# Replacements in a minibinder against a Lactococcus oxidoreductase

The target was an NAD(P)-dependent oxidoreductase from Lactococcus.

Target sequence: MKILITGATGKVGSRLAQYFLNQKENIRLLVRDEKRATSLKEQGAEIIVGDLTNLNDLKKAVAGIDVIIHTAAAFRGVSDQTQKSVNLDATLSLAKAALEAKVQRFIFASTTNVYLGNTLNRPATENDEPTGKATYPASKIAAEKGLHSLLAGTATELVITRFGLVYGIRTLI

Starting binder sequence: DLIIAEQEGNVLTFTFLFRPDDPDPEEVDIRGIIADARGFDAFLAYAEEVRARERERERERERERQ

Predicted structure:
């Protein structure tokens, strides 16, 4: 099994990369700067230097990959246009490249912040509507819908994993 | 820890809602992604492990109140 991890220099992505290396799994990392992944490369990770917004880089990254773990994101500290470009457009381009390359599984790291607009006094449940309107949650909601439209019913399995609302609630409080 | 797993055809949605008193919320997220990468059976086994741990935490809280 060959695994592609995006966002491998980020908080979640680096822990995932380290875990799979400790398990002797075959991993590839898409990074913008190889110097930020030197330790992971020395431990046996294959490095592709590239940008999520560059289609040729995405095609190189997904070649021969069985599983994609997509954790790369642009957060609230950048422009709305950059958040859309990275969180939505690049995600869909990566998934299209994955489908063409016959990738077995596409795992999308989404956010439980899709529930932030609900102002609940309790933890959100699956029966609550994802109503987040801020640019970051909205871009993730749009990406989830686009991924569903692209990958549902195909040979590529789609996994949407929603993180961060419970962790983000602790941060917001 | 509350884990919601939903499947519709080849689409799986995994939502992790952890309690504020979890000692390492990122570790639960990491284990969730690892299970997702290994397939649906591994994911279901992980989800059940988390649910069992939450039931045990609730029993411990009940004993401490007595």
């Amino acid at each position: 099994m060959k695994i592609l991890i995006t966002g491998a220099t980020g908080k979640v992505g680096s822990r995932l990369a380290q875990y799979f290396l400790n398990q002797k799994e075959n991993i590839r990392l898409l990074v913008r700067d190889e110097k930020r992944a030197t330790s992971l490369k020395e431990q046996g990770a294959e490095i592709i230097v590239g940008d999520l917004t560059n289609l040729n880089d995405l095609k190189k990254a997904v070649a021969g990959i069985d599983v994609i773990i997509h954790t790369a994101a642009a957060f609230r500290g950048v422009s709305d246009q950059t958040q859309k470009s990275v969180n939505l457009d690049a995600t869909l381009s990566l998934a299209k490249a994955a489908l063409e390359a016959k990738v077995q599984r596409f795992i999308f790291a989404s956010t439980t912040n899709v529930y932030l607009g609900n102002t609940l006094n309790r933890p959100a449940t699956e029966n609550d509507e994802p109503t987040g309107k801020a640019t970051y949650p909205a871009s993730k909601i749009a990406a989830e819908k686009g991924l569903h439209s692209l990958l549902a019913g195909t040979a590529t399995e789609l996994v949407i994993t929603r993180f961060g609302l419970v962790y983000g609630i602790r941060t917001l409080i | 820890d509350l884990i919601i797993a939903e499947q519709e055809g080849n689409v799986l949605t995994f939502t992790f809602l952890f309690r504020p008193d979890d000692p390492d919320p990122e570790e639960v997220d990491i284990r969730g992604i690892i299970a997702d990468a290994r397939g649906f059976d591994a994911f279901l086994a992980y989800a059940e492990e988390v649910r069992a741990r939450e039931r045990e935490r609730e029993r411990e809280r009940e004993r401490e109140r007595q």

All structures and changes in binding were computed, not measured.

## Round 1: Asn10→His

The binder's loop residue Asn10 hydrogen-bonded to the target backbone at Leu151, Gly153, Thr154 and Thr156, touched Ala152 and paired its main chain with Leu158. In the Asn10→His variant, the predicted interaction was weakened. No reliable bound arrangement emerged, possibly because a ring could not reproduce the amide's hydrogen bonds. The starting design remained the baseline.

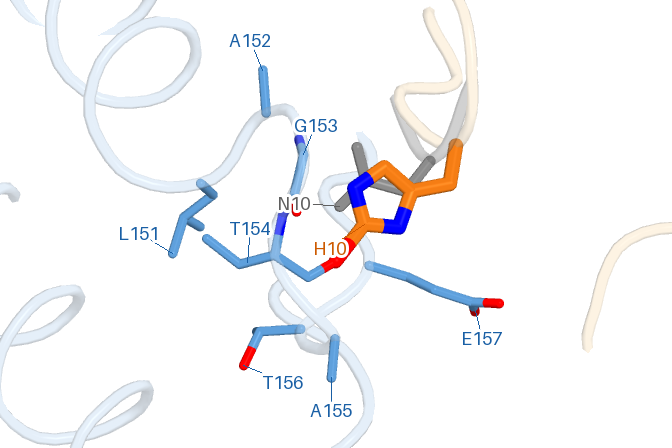
Asn10→His beside target residues Leu151 to Glu157, with the old side chain gray, the new one orange and the target's residues blue. Dashes in these pictures mark polar contacts in a single prediction; the text follows the consensus of the predictions, so the two can differ.

## Round 2: Glu8→Asp/Asn10→Met

Glu8, in the binder's first strand, only grazed target His148, while Asn10 bonded to the target backbone around Gly153. With both replacements present, the binder's hold was predicted to loosen. The variant could not be placed with confidence and was dropped. Methionine's lack of an amide was a plausible cause, though Asp8 could have contributed.

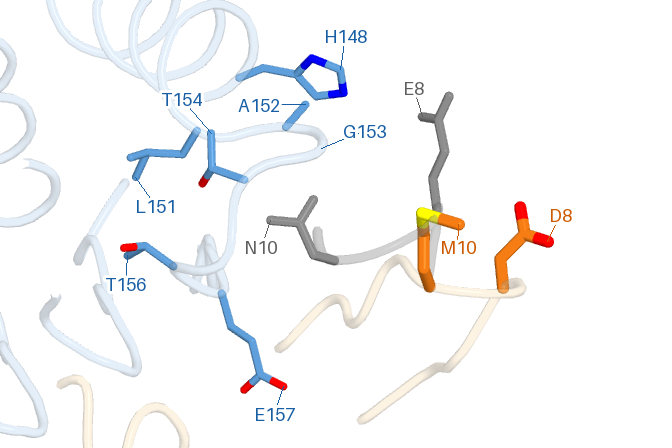
Glu8→Asp/Asn10→Met laid onto the earlier design's pose, near target His148, Gly153 and Thr156.

## Round 3: Glu26→Asp

Glu26, in the binder's first helix, formed salt bridges with target Lys11 and Arg15. Relative to the baseline, Glu26→Asp made the modelled interaction neither stronger nor weaker. The shorter acid kept only the bridge to Lys11, suggesting that the one to Arg15 was dispensable. Glu26 stayed.

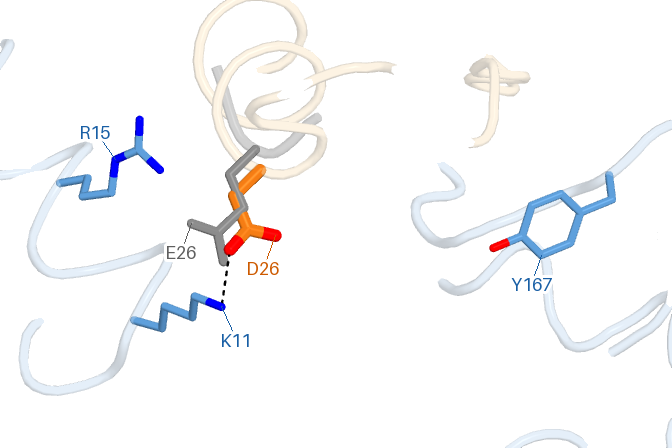
Glu26→Asp with target Lys11, Arg15 and Tyr167.

## Round 4: Asp29→Val

Asp29, in the same binder helix, rested against target Phe163. Introduced into the baseline, Asp29→Val produced a predicted loss in binding and was set aside. No dependable pose was available to explain this, although valine, branched close to the backbone, often suits helices poorly.

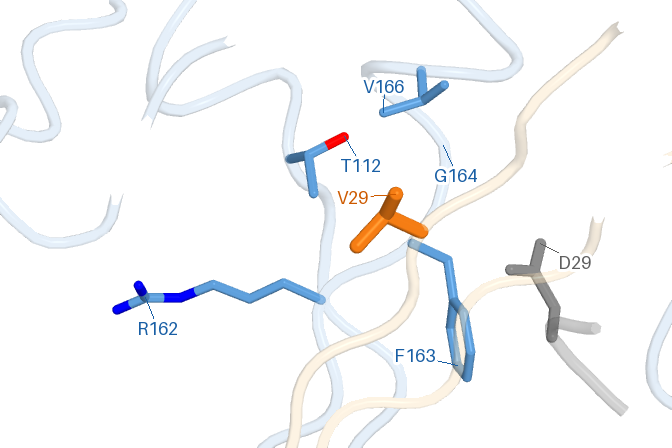
Asp29→Val laid onto the earlier design's pose, near target Arg162, Phe163 and Gly164.

## Round 5: Asp36→Ala

Asp36, late in the binder's first helix, lay against target Ile107 and Val159 and hydrogen-bonded to Thr161. With Asp36→Ala, binding was expected to increase greatly over the baseline.

Alanine gave up the hydrogen bond but kept both hydrophobic contacts. Elsewhere, binder Phe18 took over from Ile33 against target Phe163. Burying a carboxylate among nonpolar side chains had probably cost more than the hydrogen bond repaid. This variant became the baseline.

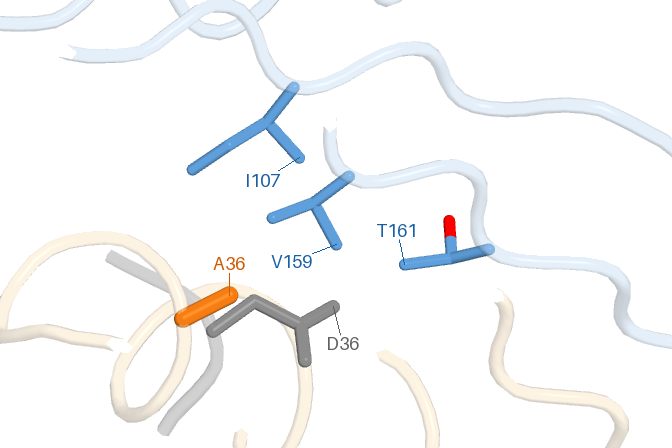
Asp36→Ala with target Ile107, Val159 and Thr161.

## Round 6: Leu12→Arg

Leu12, in the binder's second strand, paired its backbone with target Leu158 and Ile160. Within the binder, Leu12→Arg decreased the computed affinity. Arginine kept the pairing and added a salt bridge to target Glu157, but binder Asn10 lost contact with that glutamate, as did binder Ala36 with target Val159. The larger side chain may have disturbed nearby packing, and it was not kept.

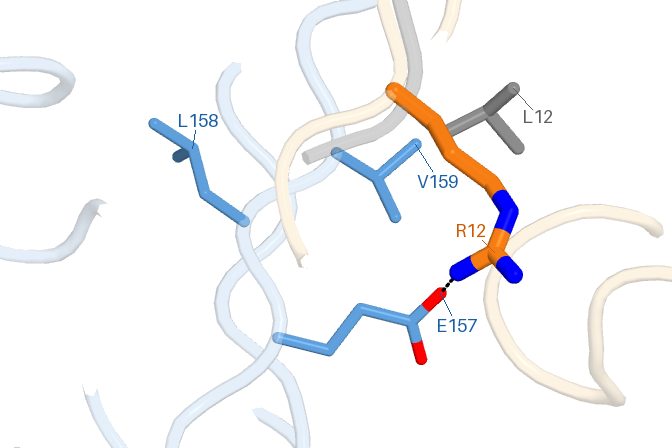
Leu12→Arg with target Glu157, Leu158 and Val159.

## Round 7: Asn10→His/Ala37→Gln

Binder Asn10 held the target backbone around Gly153, and Ala37, in the binder's first helix, hydrogen-bonded through its main chain to target Arg105. In this variant, the predicted interaction was greatly weakened.

His10 retained only the backbone pairing with target Leu158. Gln37 kept its bond and reached target Phe20, which binder Ile34 no longer touched. Losing the amide's bonds probably mattered, given round 1, but glutamine's share was not isolated. The baseline stood.

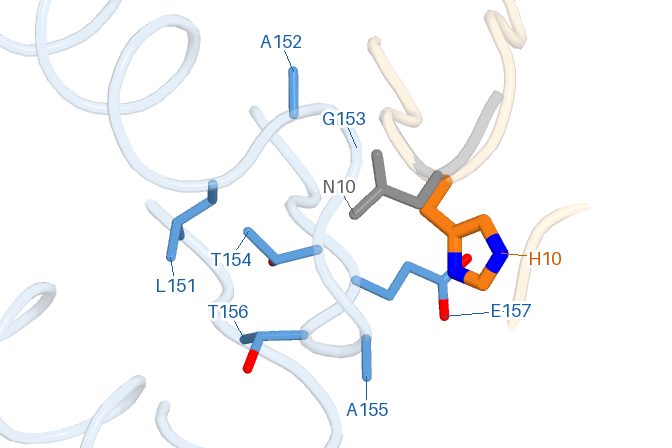
Asn10→His with target residues Leu151 to Glu157.

## Round 8: Leu12→Tyr/Pro20→Val

Binder Leu12 paired with target Leu158 and Ile160, and the binder's loop residue Pro20 leaned on target Leu165 and Tyr167. With both replacements present, the modelled hold loosened.

Tyr12 added contacts with target Glu157 and Val159, but Val20 merely brushed the surface, and binder Phe18 lost its backbone bond to target Gly164. The strand pairing may have frayed, though neither replacement could be blamed alone. Both were dropped.

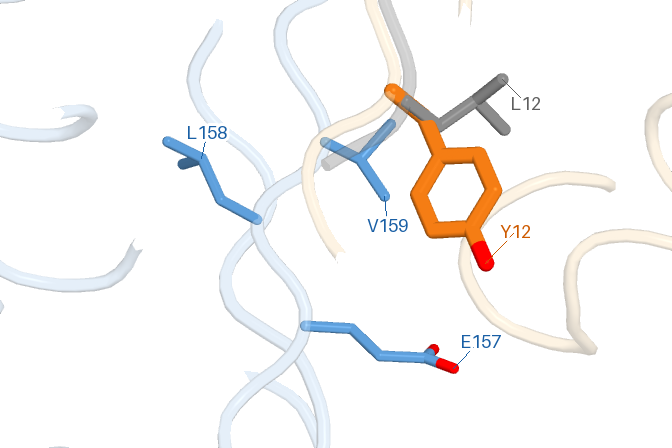
Leu12→Tyr with target Glu157, Leu158 and Val159.

## Round 9: Phe14→Val

Phe14, in the binder's second strand, made backbone hydrogen bonds with target Ile160 and Arg162. Relative to the baseline, Phe14→Val left the predicted interaction about as strong. Valine preserved those bonds, suggesting that the ring was unnecessary. The baseline was unchanged.

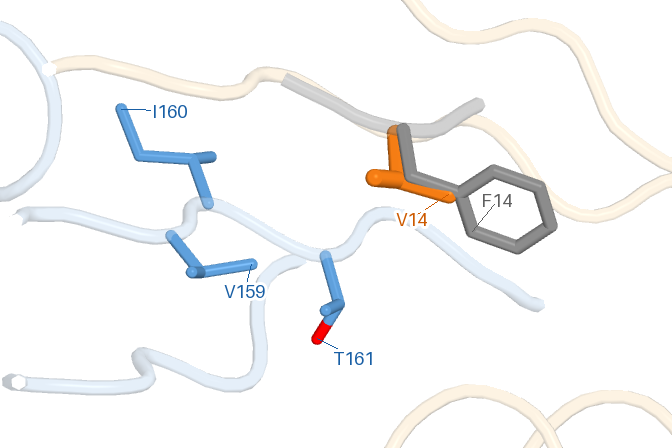
Phe14→Val with target Val159, Ile160 and Thr161.

## Round 10: Phe16→Leu/Pro20→Lys

Further along that binder strand, Phe16 paired with target Arg162 and Gly164 and touched Phe163, while binder Pro20 met target Leu165 and Tyr167. Introduced together, the replacements produced a computed loss in binding and were discarded.

Leu16 kept the same partners, whereas Lys20 only skimmed target Leu165. As in round 8, losing proline's packing and rigidity was a possible cause, but it was not tested alone.

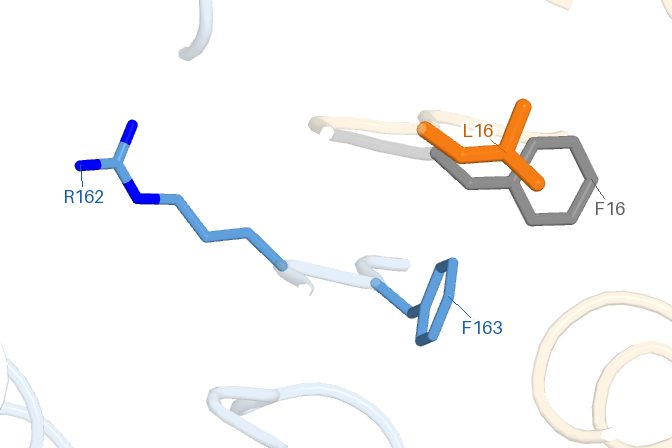
Phe16→Leu with target Arg162 and Phe163.

## Round 11: Glu26→Phe

Binder Glu26 lay against target Lys11 and Arg15, forming salt bridges with both. With Glu26→Phe, binding was expected to stay level with the baseline. The ring contacted target Lys11, Val12 and Phe163, while binder Ile30 lost touch with target Val12. Nonpolar packing apparently offset the lost bridges, and the replacement was not adopted.

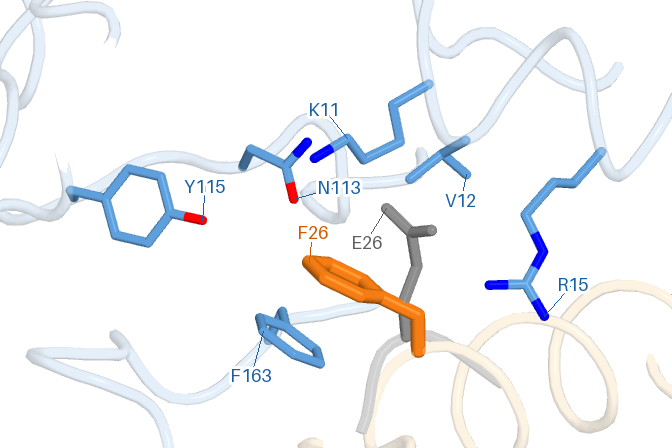
Glu26→Phe with target Lys11, Val12, Arg15 and Phe163.

## Round 12: Ala37→Tyr

Binder Ala37 engaged target Arg105 through its backbone. The Ala37→Tyr replacement decreased the binder's predicted affinity. Tyrosine kept that bond and reached target Ile3, Phe20 and Val67, but distant contacts disappeared, including the bridge from binder Glu26 to target Lys11. Its bulk may have shifted the helix. Ala37 stayed.

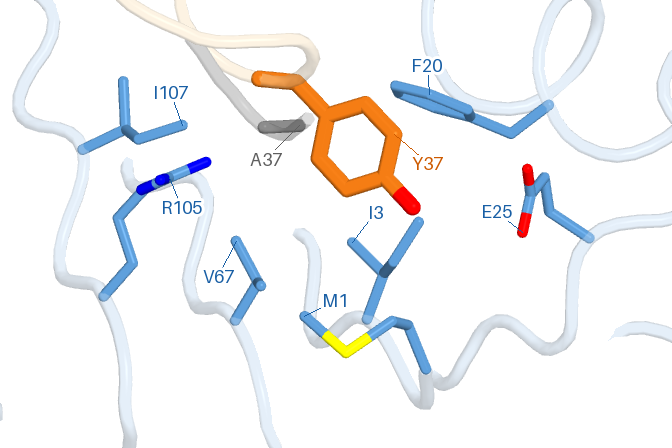
Ala37→Tyr with target Ile3, Phe20, Val67 and Arg105.

## Round 13: Asp1→Ala/Asp29→Phe

The binder's terminal Asp1 had no lasting target contact, and its Asp29 touched target Phe163. In the Asp1→Ala/Asp29→Phe variant, the modelled interaction was strengthened.

Ala1 remained without a partner, while Phe29 spread across target Thr161, Arg162 and Phe163. The contacts pointed toward the ring, though neither replacement was isolated. Since valine had fared poorly here on an earlier baseline, reach and shape may have mattered more than hydrophobicity alone. Both replacements entered the baseline.

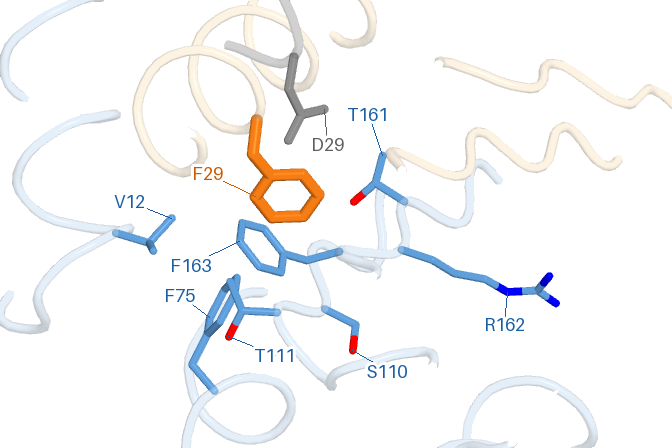
Asp29→Phe with target Ser110, Thr111, Thr161, Arg162 and Phe163.

## Round 14: Arg51→Asn

Arg51, in the binder's second helix, made no persistent contact with the target. With Arg51→Asn present, the binder's grip was predicted to hold. Some packing shifted elsewhere, but asparagine also found no partner, consistent with a position outside the interface. It was not carried forward.

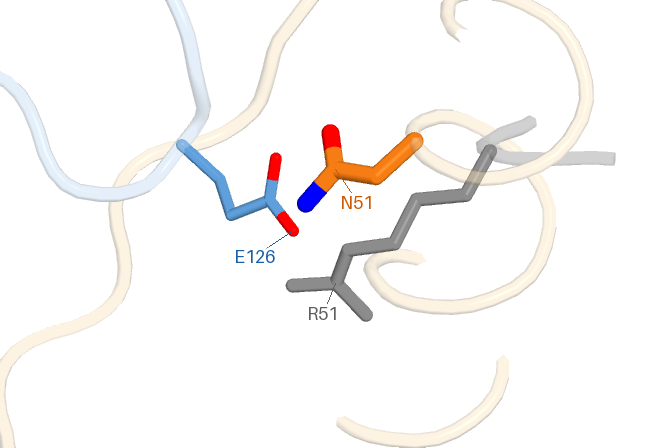
Arg51→Asn with target Glu126.

## Round 15: Phe14→Ala

Binder Phe14 now touched target Val159 and Thr161, besides pairing with Ile160 and Arg162. Relative to the baseline, Phe14→Ala made the predicted interaction stronger.

Alanine kept only the backbone bonds, while binder Phe16 gained contact with target Thr161, and binder Ala36 with target Ile107. Removing the ring may have let its neighbours settle closer. Valine's neutral result could have reflected its greater bulk than alanine or the earlier baseline. This variant became the baseline.

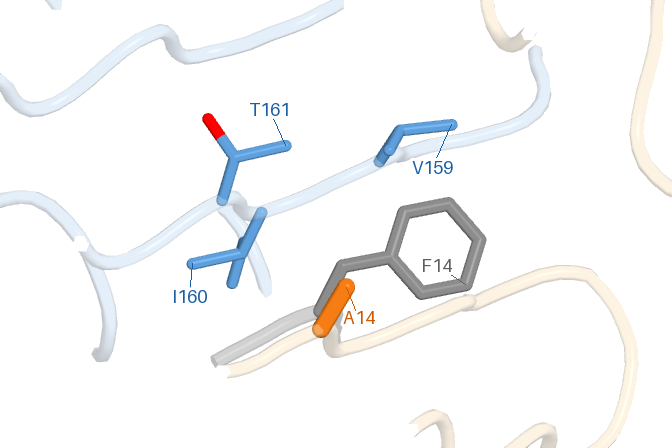
Phe14→Ala with target Val159, Ile160 and Thr161.

## Round 16: Arg55→Glu

Arg55, in the binder's second helix, made only glancing contact with target Ile173. Introduced into the baseline, Arg55→Glu produced no net change in computed binding. Glutamate had no stable partner, so the charge reversal was probably too peripheral to matter. Arg55 stayed.

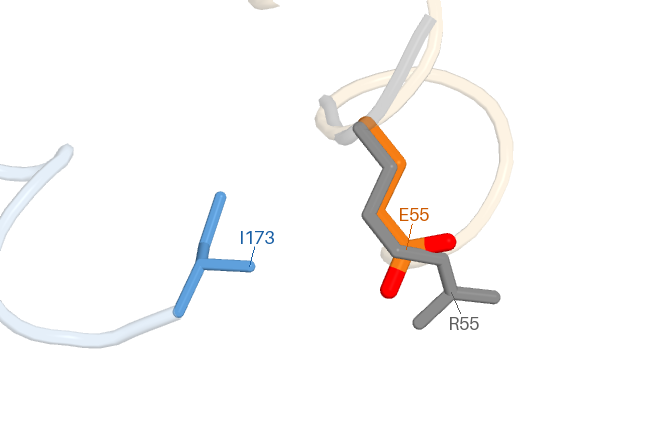
Arg55→Glu with target Ile173.

## The final design

The best design came from round 15 and carried Asp1→Ala/Phe14→Ala/Asp29→Phe/Asp36→Ala. Its predicted binding was far better than that of the start, and its interface was modelled with confidence.

Final sequence: ALIIAEQEGNVLTATFLFRPDDPDPEEVFIRGIIAAARGFDAFLAYAEEVRARERERERERERERQ

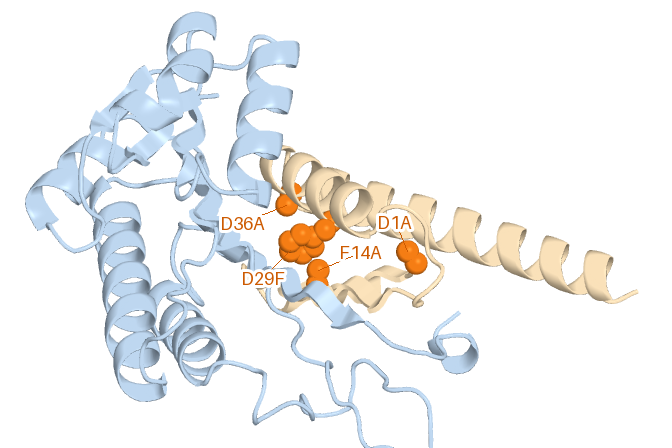
The whole final complex, with the target pale blue, the binder pale orange and side chains that differ from the start as orange spheres.

## What this target wants from a binder

The predictions favored a binder strand, through positions 12, 14, 16 and 18, paired with the target backbone from Leu158 to Val166. Just before it, binder position 10 did best as asparagine, whose amide bonded to a target loop. Leucine was preferred at binder position 12 and alanine at 14, with less certain support for proline at 20.

They also favored a nonpolar face on the binder's first helix. This placed Phe29 against target Phe163, binder Ile30, Ile33 and Ile34 around target Leu16, and small alanines at binder positions 36 and 37 beside target Ile107, Val159 and Phe20. Binder position 26 accepted either an acid or an aromatic ring, and the replacements at 51 and 55 mattered little.

In the binder, the predictions argued against losing the amide at 10, valine at 29, aspartate at 36 and larger side chains at 12 or 37, even when those added contacts of their own.